The target is the uncharacterized protein MJECL19 from Methanocaldococcus jannaschii.

Target sequence: MESKEFDDDKIKIISMTPKSEKSDKIVMQIVEEFINSFPDDRYKFRVLLKVAELICKNGLCNEAFLILDKIPDSYYKSSALYKMADILYRNKEHDRLIQIAEKIPDDYKKSEVLLKVVELLCESGKYDEAINIAEKIPDNYYKSEALFKIAETLSNKGYYDKAVEIAEKIPDNF

Starting minibinder: MTELEKYMRELAKTHPKVYDQAIEIATLLKSGDEDKAEAIFNNMPKSSKILVGRGFDIGIKEAAN

Predicted structure:
């Protein structure tokens, strides 16, 4: 039986964002059939990033992270996880931001995200956690900025002895 | 004309059944009939699934703009 209906209003239903978590998962499954048909991993990774960004904006950031974490190429994985981290930082989701930072292969991008985690932890008054994260930062420039931020915040809150202790941990070679 | 409209008009000409199924799947998802939408999609041949997936990929990207 031939379709008699072809109009632009029917086509637009495909571009409508589903209203539920289950619908979003099914849409992702549908899109993945197309994405996985490409032999060129570079094109596939660019499309996966775009889909993950949309899914995260719709509240499914854990699903988006799982998709991006499976990217085998370290350059594209780092770029994708960094962009996801920017969304999480704007949303103040420091726990998820830590999880993403640990999976970023590139030390420079990882360090930048971990500095953002330190900033959020300081804002939340979680200074011991902020110190622990700062000490894990691979790049010494970002580690220094993180330790400085912690010391500054402690000093502004009147914790002067602790602020001095943290400042003494700042690497001398920046 | 949008990229989605260009694609879907061509799909309707070349694969009219797949076009109808893509519209039905999207309609069922909008109405909350997710199990029916999933069943239709999962029962499609792989080549048809790829064509539907391309349409949804274009549609999602345009909705994000």
């Amino acid at each position: 039986m031939e379709s008699k209906e072809f109009d632009d209003d029917k086509i637009k239903i495909i571009s409508m964002t589903p209203k539920s978590e289950k619908s979003d998962k099914i849409v992702m499954q549908i899109v993945e059939e197309f994405i996985n048909s490409f032999p060129d991993d570079r094109y596939k990774f660019r499309v996966l990033l775009k889909v993950a960004e949309l899914i995260c904006k719709n509240g499914l950031c854990n699903e988006a992270f799982l998709i991006l974490d499976k990217i085998p190429d370290s350059y594209y994985k780092s770029s994708a996880l960094y962009k996801m981290a920017d969304i999480l930082y704007r949303n103040k989701e420091h726990d998820r931001l830590i999880q993403i930072a640990e999976k970023i292969p590139d030390d420079y991008k990882k360090s930048e995200v971990l500095l953002k985690v330190v900033e959020l932890l300081c804002e939340s008054g979680k200074y011991d956690e902020a110190i622990n994260i700062a000490e894990k930062i691979p790049d010494n420039y970002y580690k220094s900025e993180a330790l400085f931020k912690i010391a500054e915040t402690l000093s502004n809150k009147g914790y002067y002895d602790k602020a001095v202790e943290i400042a003494e941990k700042i690497p001398d070679n920046f | 004309m949008t990229e989605l409209e260009k694609y879907m008009r061509e799909l309707a000409k070349t694969h009219p059944k797949v076009y109808d199924q893509a519209i039905e799947i999207a309609t069922l998802l909008k109405s909350g009939d997710e199990d029916k939408a999933e069943a239709i999609f999962n029962n499609m041949p792989k080549s048809s699934k790829i064509l539907v997936g391309r349409g949804f990929d274009i549609g999602i990207k345009e909705a994000a703009n």

Every binding outcome here is computed from a predicted structure, and nothing is measured.

Design 1 is A12I/G53I, in binder helices 1 and 4. The starting baseline has no reliable placement on the target, so neither original residue has assignable contacts. In the prediction, A12I/G53I appears detrimental to binding. The pose stays uncertain with the bulkier isoleucines, leaving no contacts to explain the decline. Both are discarded.

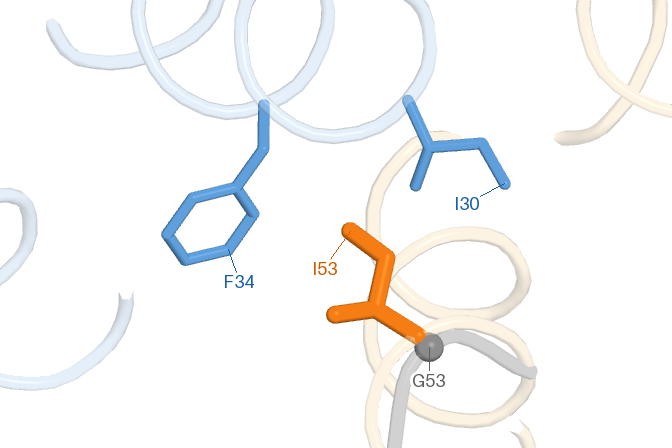
G53I is shown near target I30 and F34, with the old binder overlaid on the new pose, the old side chain gray, the new one orange and target residues blue. Each close-up shows one of several predicted models, with close polar atoms joined by dashes; some don't hold up in repeat predictions, and the text doesn't count them.

Design 2, I23F/K30W, puts aromatic rings at two helix 2 positions with no established partners. Applied to the baseline, the pair is predicted to disfavor binding. The added hydrophobic surface does not settle the binder on the target, and the baseline stands.

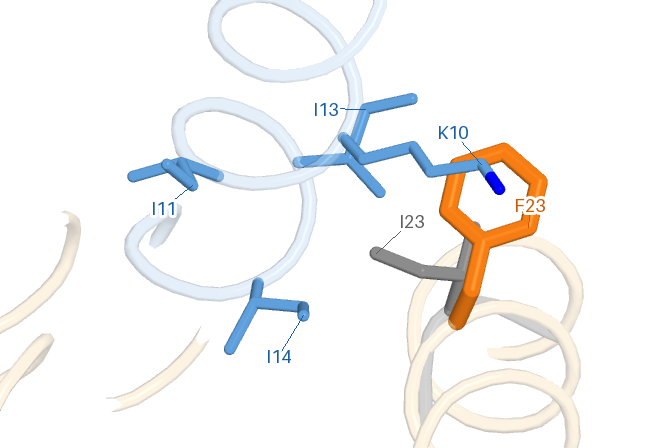
I23F is shown with target K10, I11, I13 and I14.

Design 3, N42E/G53F, adds a negative charge to helix 3 and a ring to helix 4, again at sites of unknown contact. According to the prediction, it makes the binder worse at holding the target. Docking remains too uncertain to suggest a cause, and neither substitution is kept.

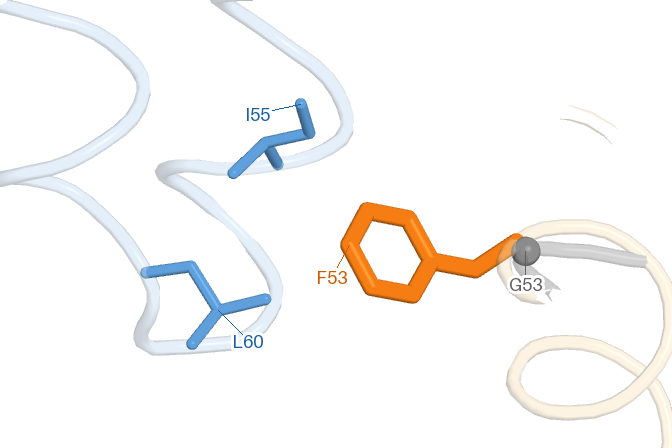
G53F is shown with target I55 and L60, the old binder overlaid on the new pose.

Design 4, I50N/R54K, makes one helix 4 residue polar and swaps another's basic group. Neither has a defined partner beforehand. Predicted binding after I50N/R54K is weaker. Losing a hydrophobic side chain could matter, but there is no trustworthy pose to support that reading. The pair is dropped.

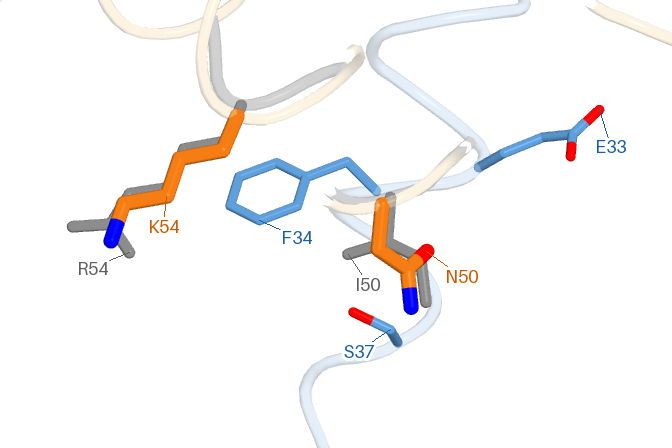
I50N/R54K is shown with target E33, F34 and S37.

Design 5, A22Y/I60V, enlarges a helix 2 residue and trims one in helix 4, both with unresolved contacts. The pair appears detrimental to modelled binding. The complex is still poorly defined, so the loss goes unexplained and the starting sequence stays.

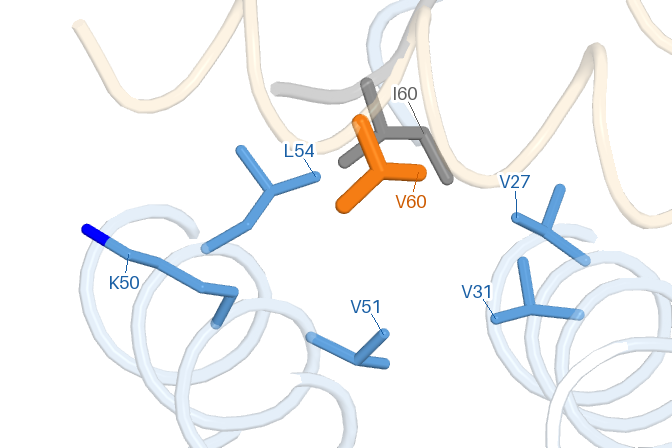
I60V is shown with target V27, V31, K50, V51 and L54.

Design 6, L4Y/Y19I, adds a tyrosine to helix 1 and removes one from helix 2. What the originals touch is unknown. Applied to the baseline, this exchange disfavors computed binding. It yields no dependable pose to interpret and is set aside.

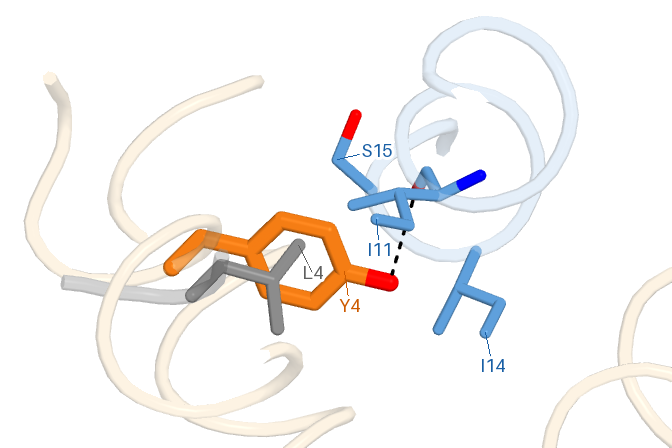
L4Y is shown with target I11, I14 and S15.

Design 7, T27I/D57L, replaces a polar helix 2 residue and an acidic helix 4 residue, neither with assignable contacts. According to the prediction, it makes the binder far better at holding the target. A defined pose emerges, with binder I27 against target I13 and binder L57 among target V31, F34 and V51. That nonpolar patch plausibly suits leucine, whereas burying aspartate would strip water from an unpaired charge. This design alone cannot divide the credit, and both substitutions enter the baseline.

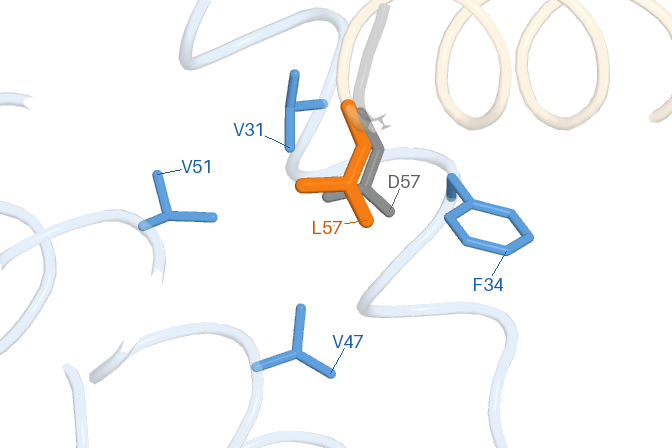
D57L is shown with target V31, F34, V47 and V51.

Design 8 is I50Y/G53L, both in helix 4. Binder I50 rests against target E33, F34 and S37, while G53 grazes target I30, V31 and F34. Predicted binding after I50Y/G53L is far weaker. The defined pose is lost, perhaps because larger side chains crowd a helix that already lies close to the target. Either could be responsible, and neither is kept.

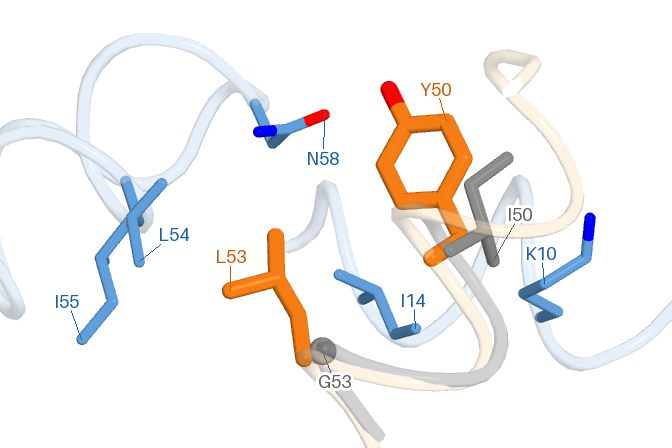
I50Y/G53L is shown with target K10, I14, L54, I55 and N58, the old binder overlaid on the new pose.

Design 9 is K46Y/I60M, also in helix 4. Binder K46 just reaches target E33, and I60 lies against target V27 and I55. The pair appears inconsequential for predicted binding. Y46 only brushes target E33 and S37, while M60 meets target L54 and I55. Binder R9 and A63 pick up target F6 and S15, respectively. One set of hydrophobic contacts seems to replace a comparable one, and the baseline is unchanged.

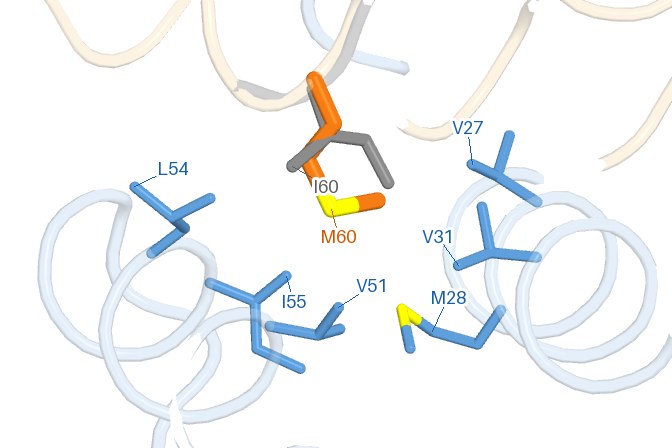
I60M is shown with target V27, M28, V31, V51, L54 and I55.

Design 10 is K46R/A64M, at opposite ends of helix 4. Binder K46 has its marginal contact with target E33, and A64 touches target L54. Applied to the baseline, the pair slightly favors modelled binding. R46 forms a salt bridge with target E33, M64 spans target L54, I55 and N58, and binder A63 gains target S15. The charge pairing, methionine's longer nonpolar reach or both may supply the small gain. Both are carried forward.

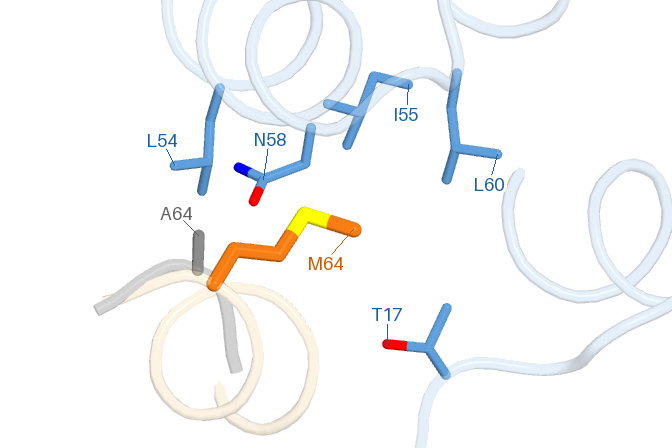
A64M is shown with target T17, L54, I55, N58 and L60.

Design 11, I27T/I60L, restores the helix 2 threonine and changes side-chain branching in helix 4. Binder I27 contacts target I13, and I60 now sits against target V27 and M28. According to the prediction, the pair makes the binder better at holding the target. T27 still touches target I13, binder L60 meets target M28 and I55, and binder N42 gains a hydrogen bond to target Q29. Leucine may fit between these target helices more comfortably, although its effect is not isolated. Isoleucine at 27 looks dispensable, which points toward D57L as the likelier source of the gain in design 7. This becomes the baseline.

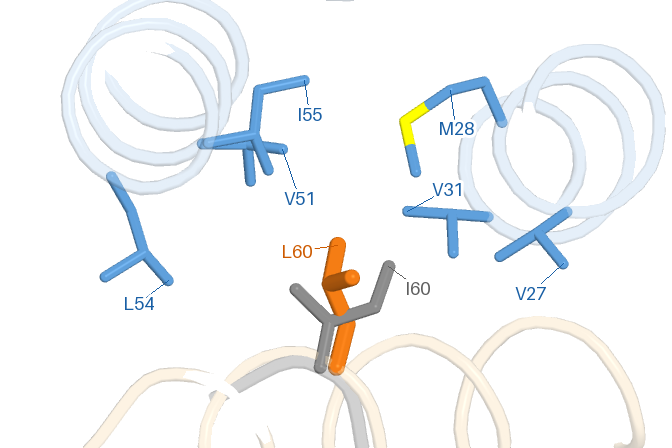
I60L is shown with target V27, M28, V31, V51, L54 and I55.

Design 12 is I23V/R54K. Binder I23, in helix 2, contacts target K10 and I14, and R54, in helix 4, leans on target F34. Computed binding after I23V/R54K is slightly weaker. K54 retains target F34, but V23 loses target I14. Binder T27 and K30 also lose target I13, and K30 loses target M16. Looser helix 2 packing may outweigh the gains elsewhere, which include a salt bridge from binder R9 to target E2. The baseline stands.

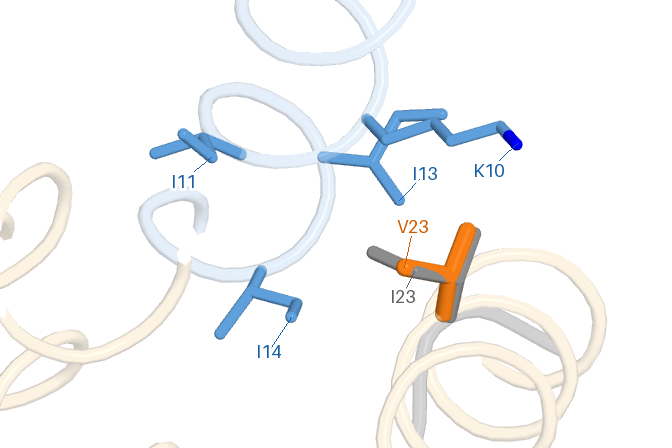
I23V is shown with target K10, I11, I13 and I14.

Design 13 is L4Y/R9K, in helix 1. Binder L4 lies against target I11 and I14, while R9 touches target F6 and forms a salt bridge with target D8. In the prediction, the pair appears detrimental to binding. Y4 keeps leucine's partners, and K9 keeps target F6 but lacks the salt bridge. Binder M8 shifts from target I11 to F6, and binder A26 loses target I13. The missing charge pair and the rearranged packing are both plausible costs. Neither substitution is retained.

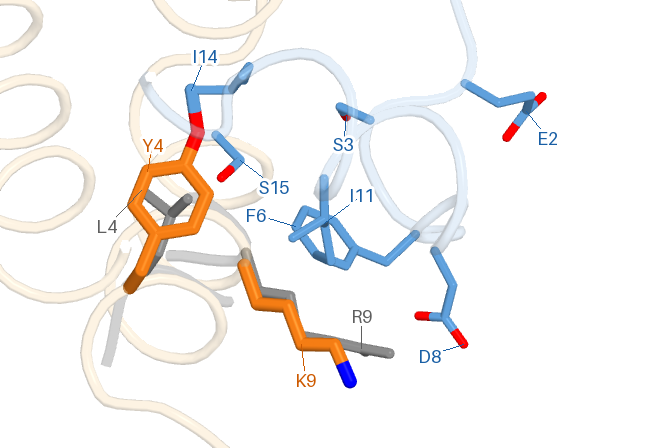
L4Y/R9K is shown with target E2, S3, F6, D8, I11, I14 and S15.

Design 14 is K30N/L60A. Binder K30, in helix 2, lies along target I13 and M16, and binder L60, in helix 4, contacts target M28 and I55. Applied to the baseline, the pair is predicted to disfavor binding heavily. N30 keeps target I13 and hydrogen-bonds to the backbone of target M16, but A60 has no consistent partner. Alanine probably leaves a hydrophobic space unfilled, though K30N and shifted helix 2 contacts may share the cost. Both are discarded.

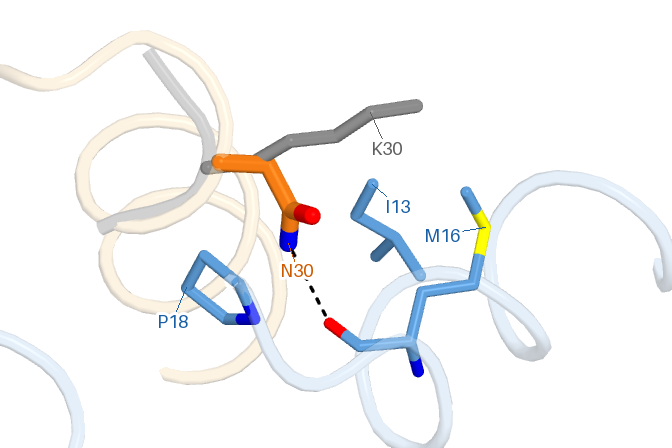
K30N is shown with target I13, M16 and P18.

Design 15 is L4Y/I23Q, in helices 1 and 2. Both original residues touch target I14, with L4 also on target I11 and I23 on target K10. Predicted binding after L4Y/I23Q is probably weaker. Y4 spreads over target I11 through I14 and hydrogen-bonds to the backbone of target K12. Q23 bonds to the backbone of target K10 and touches K12 instead of I14. Binder D20 gains a salt bridge with target K4, but binder M8 loses target I11 and I14. The new polar contacts may not repay the lost nonpolar packing, and the baseline stays.

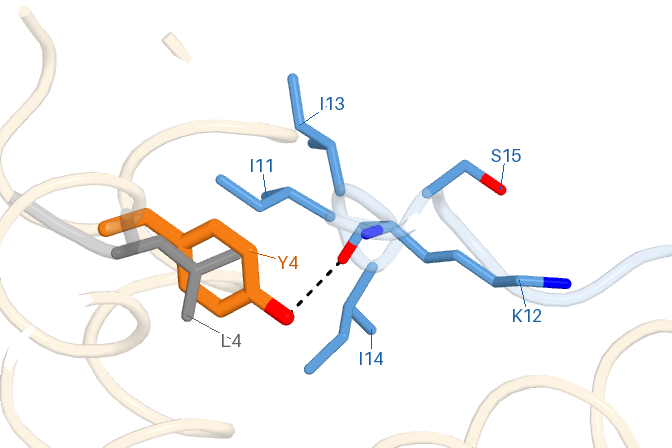
L4Y is shown with target I11, K12, I13, I14 and S15.

Design 16 is L4Y/M64A. Binder L4 contacts target I11 and I14, and M64, at the end of helix 4, covers target L54, I55, N58 and L60. According to the prediction, the pair makes the binder far worse at holding the target. Y4 hydrogen-bonds to the backbone of target I11 and touches I14 and S15. A64 gains a backbone hydrogen bond to target N58 but loses target L60, while binder A26 and T27 lose target I13. Thinner packing at 64 and rearrangement around the tyrosine may both contribute. Neither is kept.

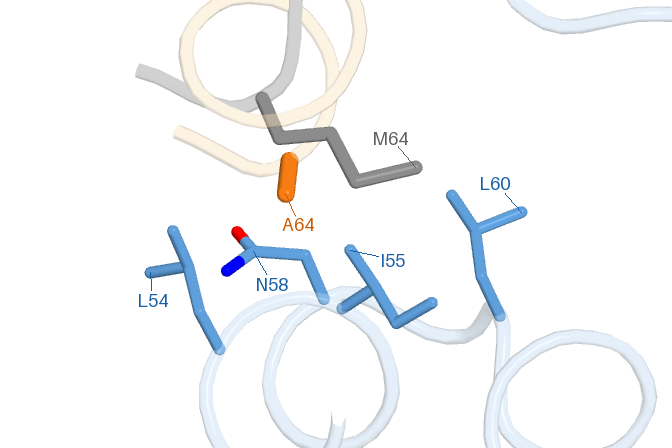
M64A is shown with target L54, I55, N58 and L60.

The best overall is design 11, which carries K46R/D57L/I60L/A64M. It is predicted to bind far better than the start, with moderate confidence in its interface.

Final sequence: MTELEKYMRELAKTHPKVYDQAIEIATLLKSGDEDKAEAIFNNMPRSSKILVGRGFLIGLKEAMN

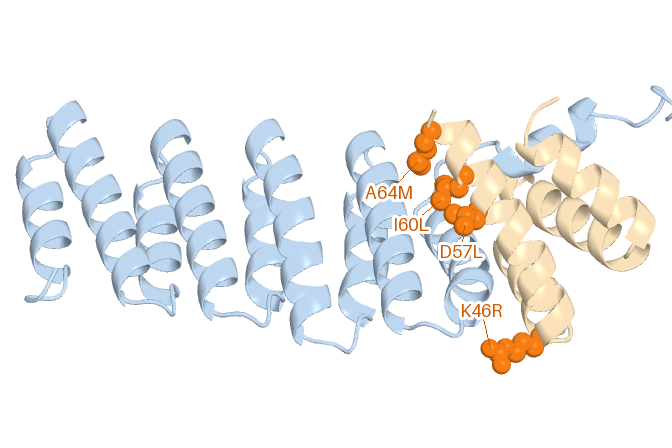
The final complex is shown with the target pale blue, the binder pale orange and the side chains that differ from the start as orange spheres.

The predictions favor a binder whose helix 4 presents a hydrophobic face to the target's helices. That means leucine at 57 against target V31 and F34, leucine at 60 against target M28 and I55, and a long nonpolar side chain such as methionine at 64, beside target L54, I55 and L60. Binder I50 and F56 extend this face. Arginine at 46 accompanies a slight gain, but its salt bridge is not among the final contacts.

A second patch, around target I11, I13 and I14, appears to suit the nonpolar side chains of binder L4, M8, I23 and A26. Polar contacts add to this packing, with binder R9 and D35 pairing with target D8 and K22, and binder N42 bonding to target Q29.

The predictions disfavor designs that enlarge binder G53, replace I50 or I23, put tyrosine at 4, or cut 60 or 64 down to alanine, although each of these substitutions is seen only alongside another. Here, extra hydrogen bonds do not appear to make up for disturbed hydrophobic packing.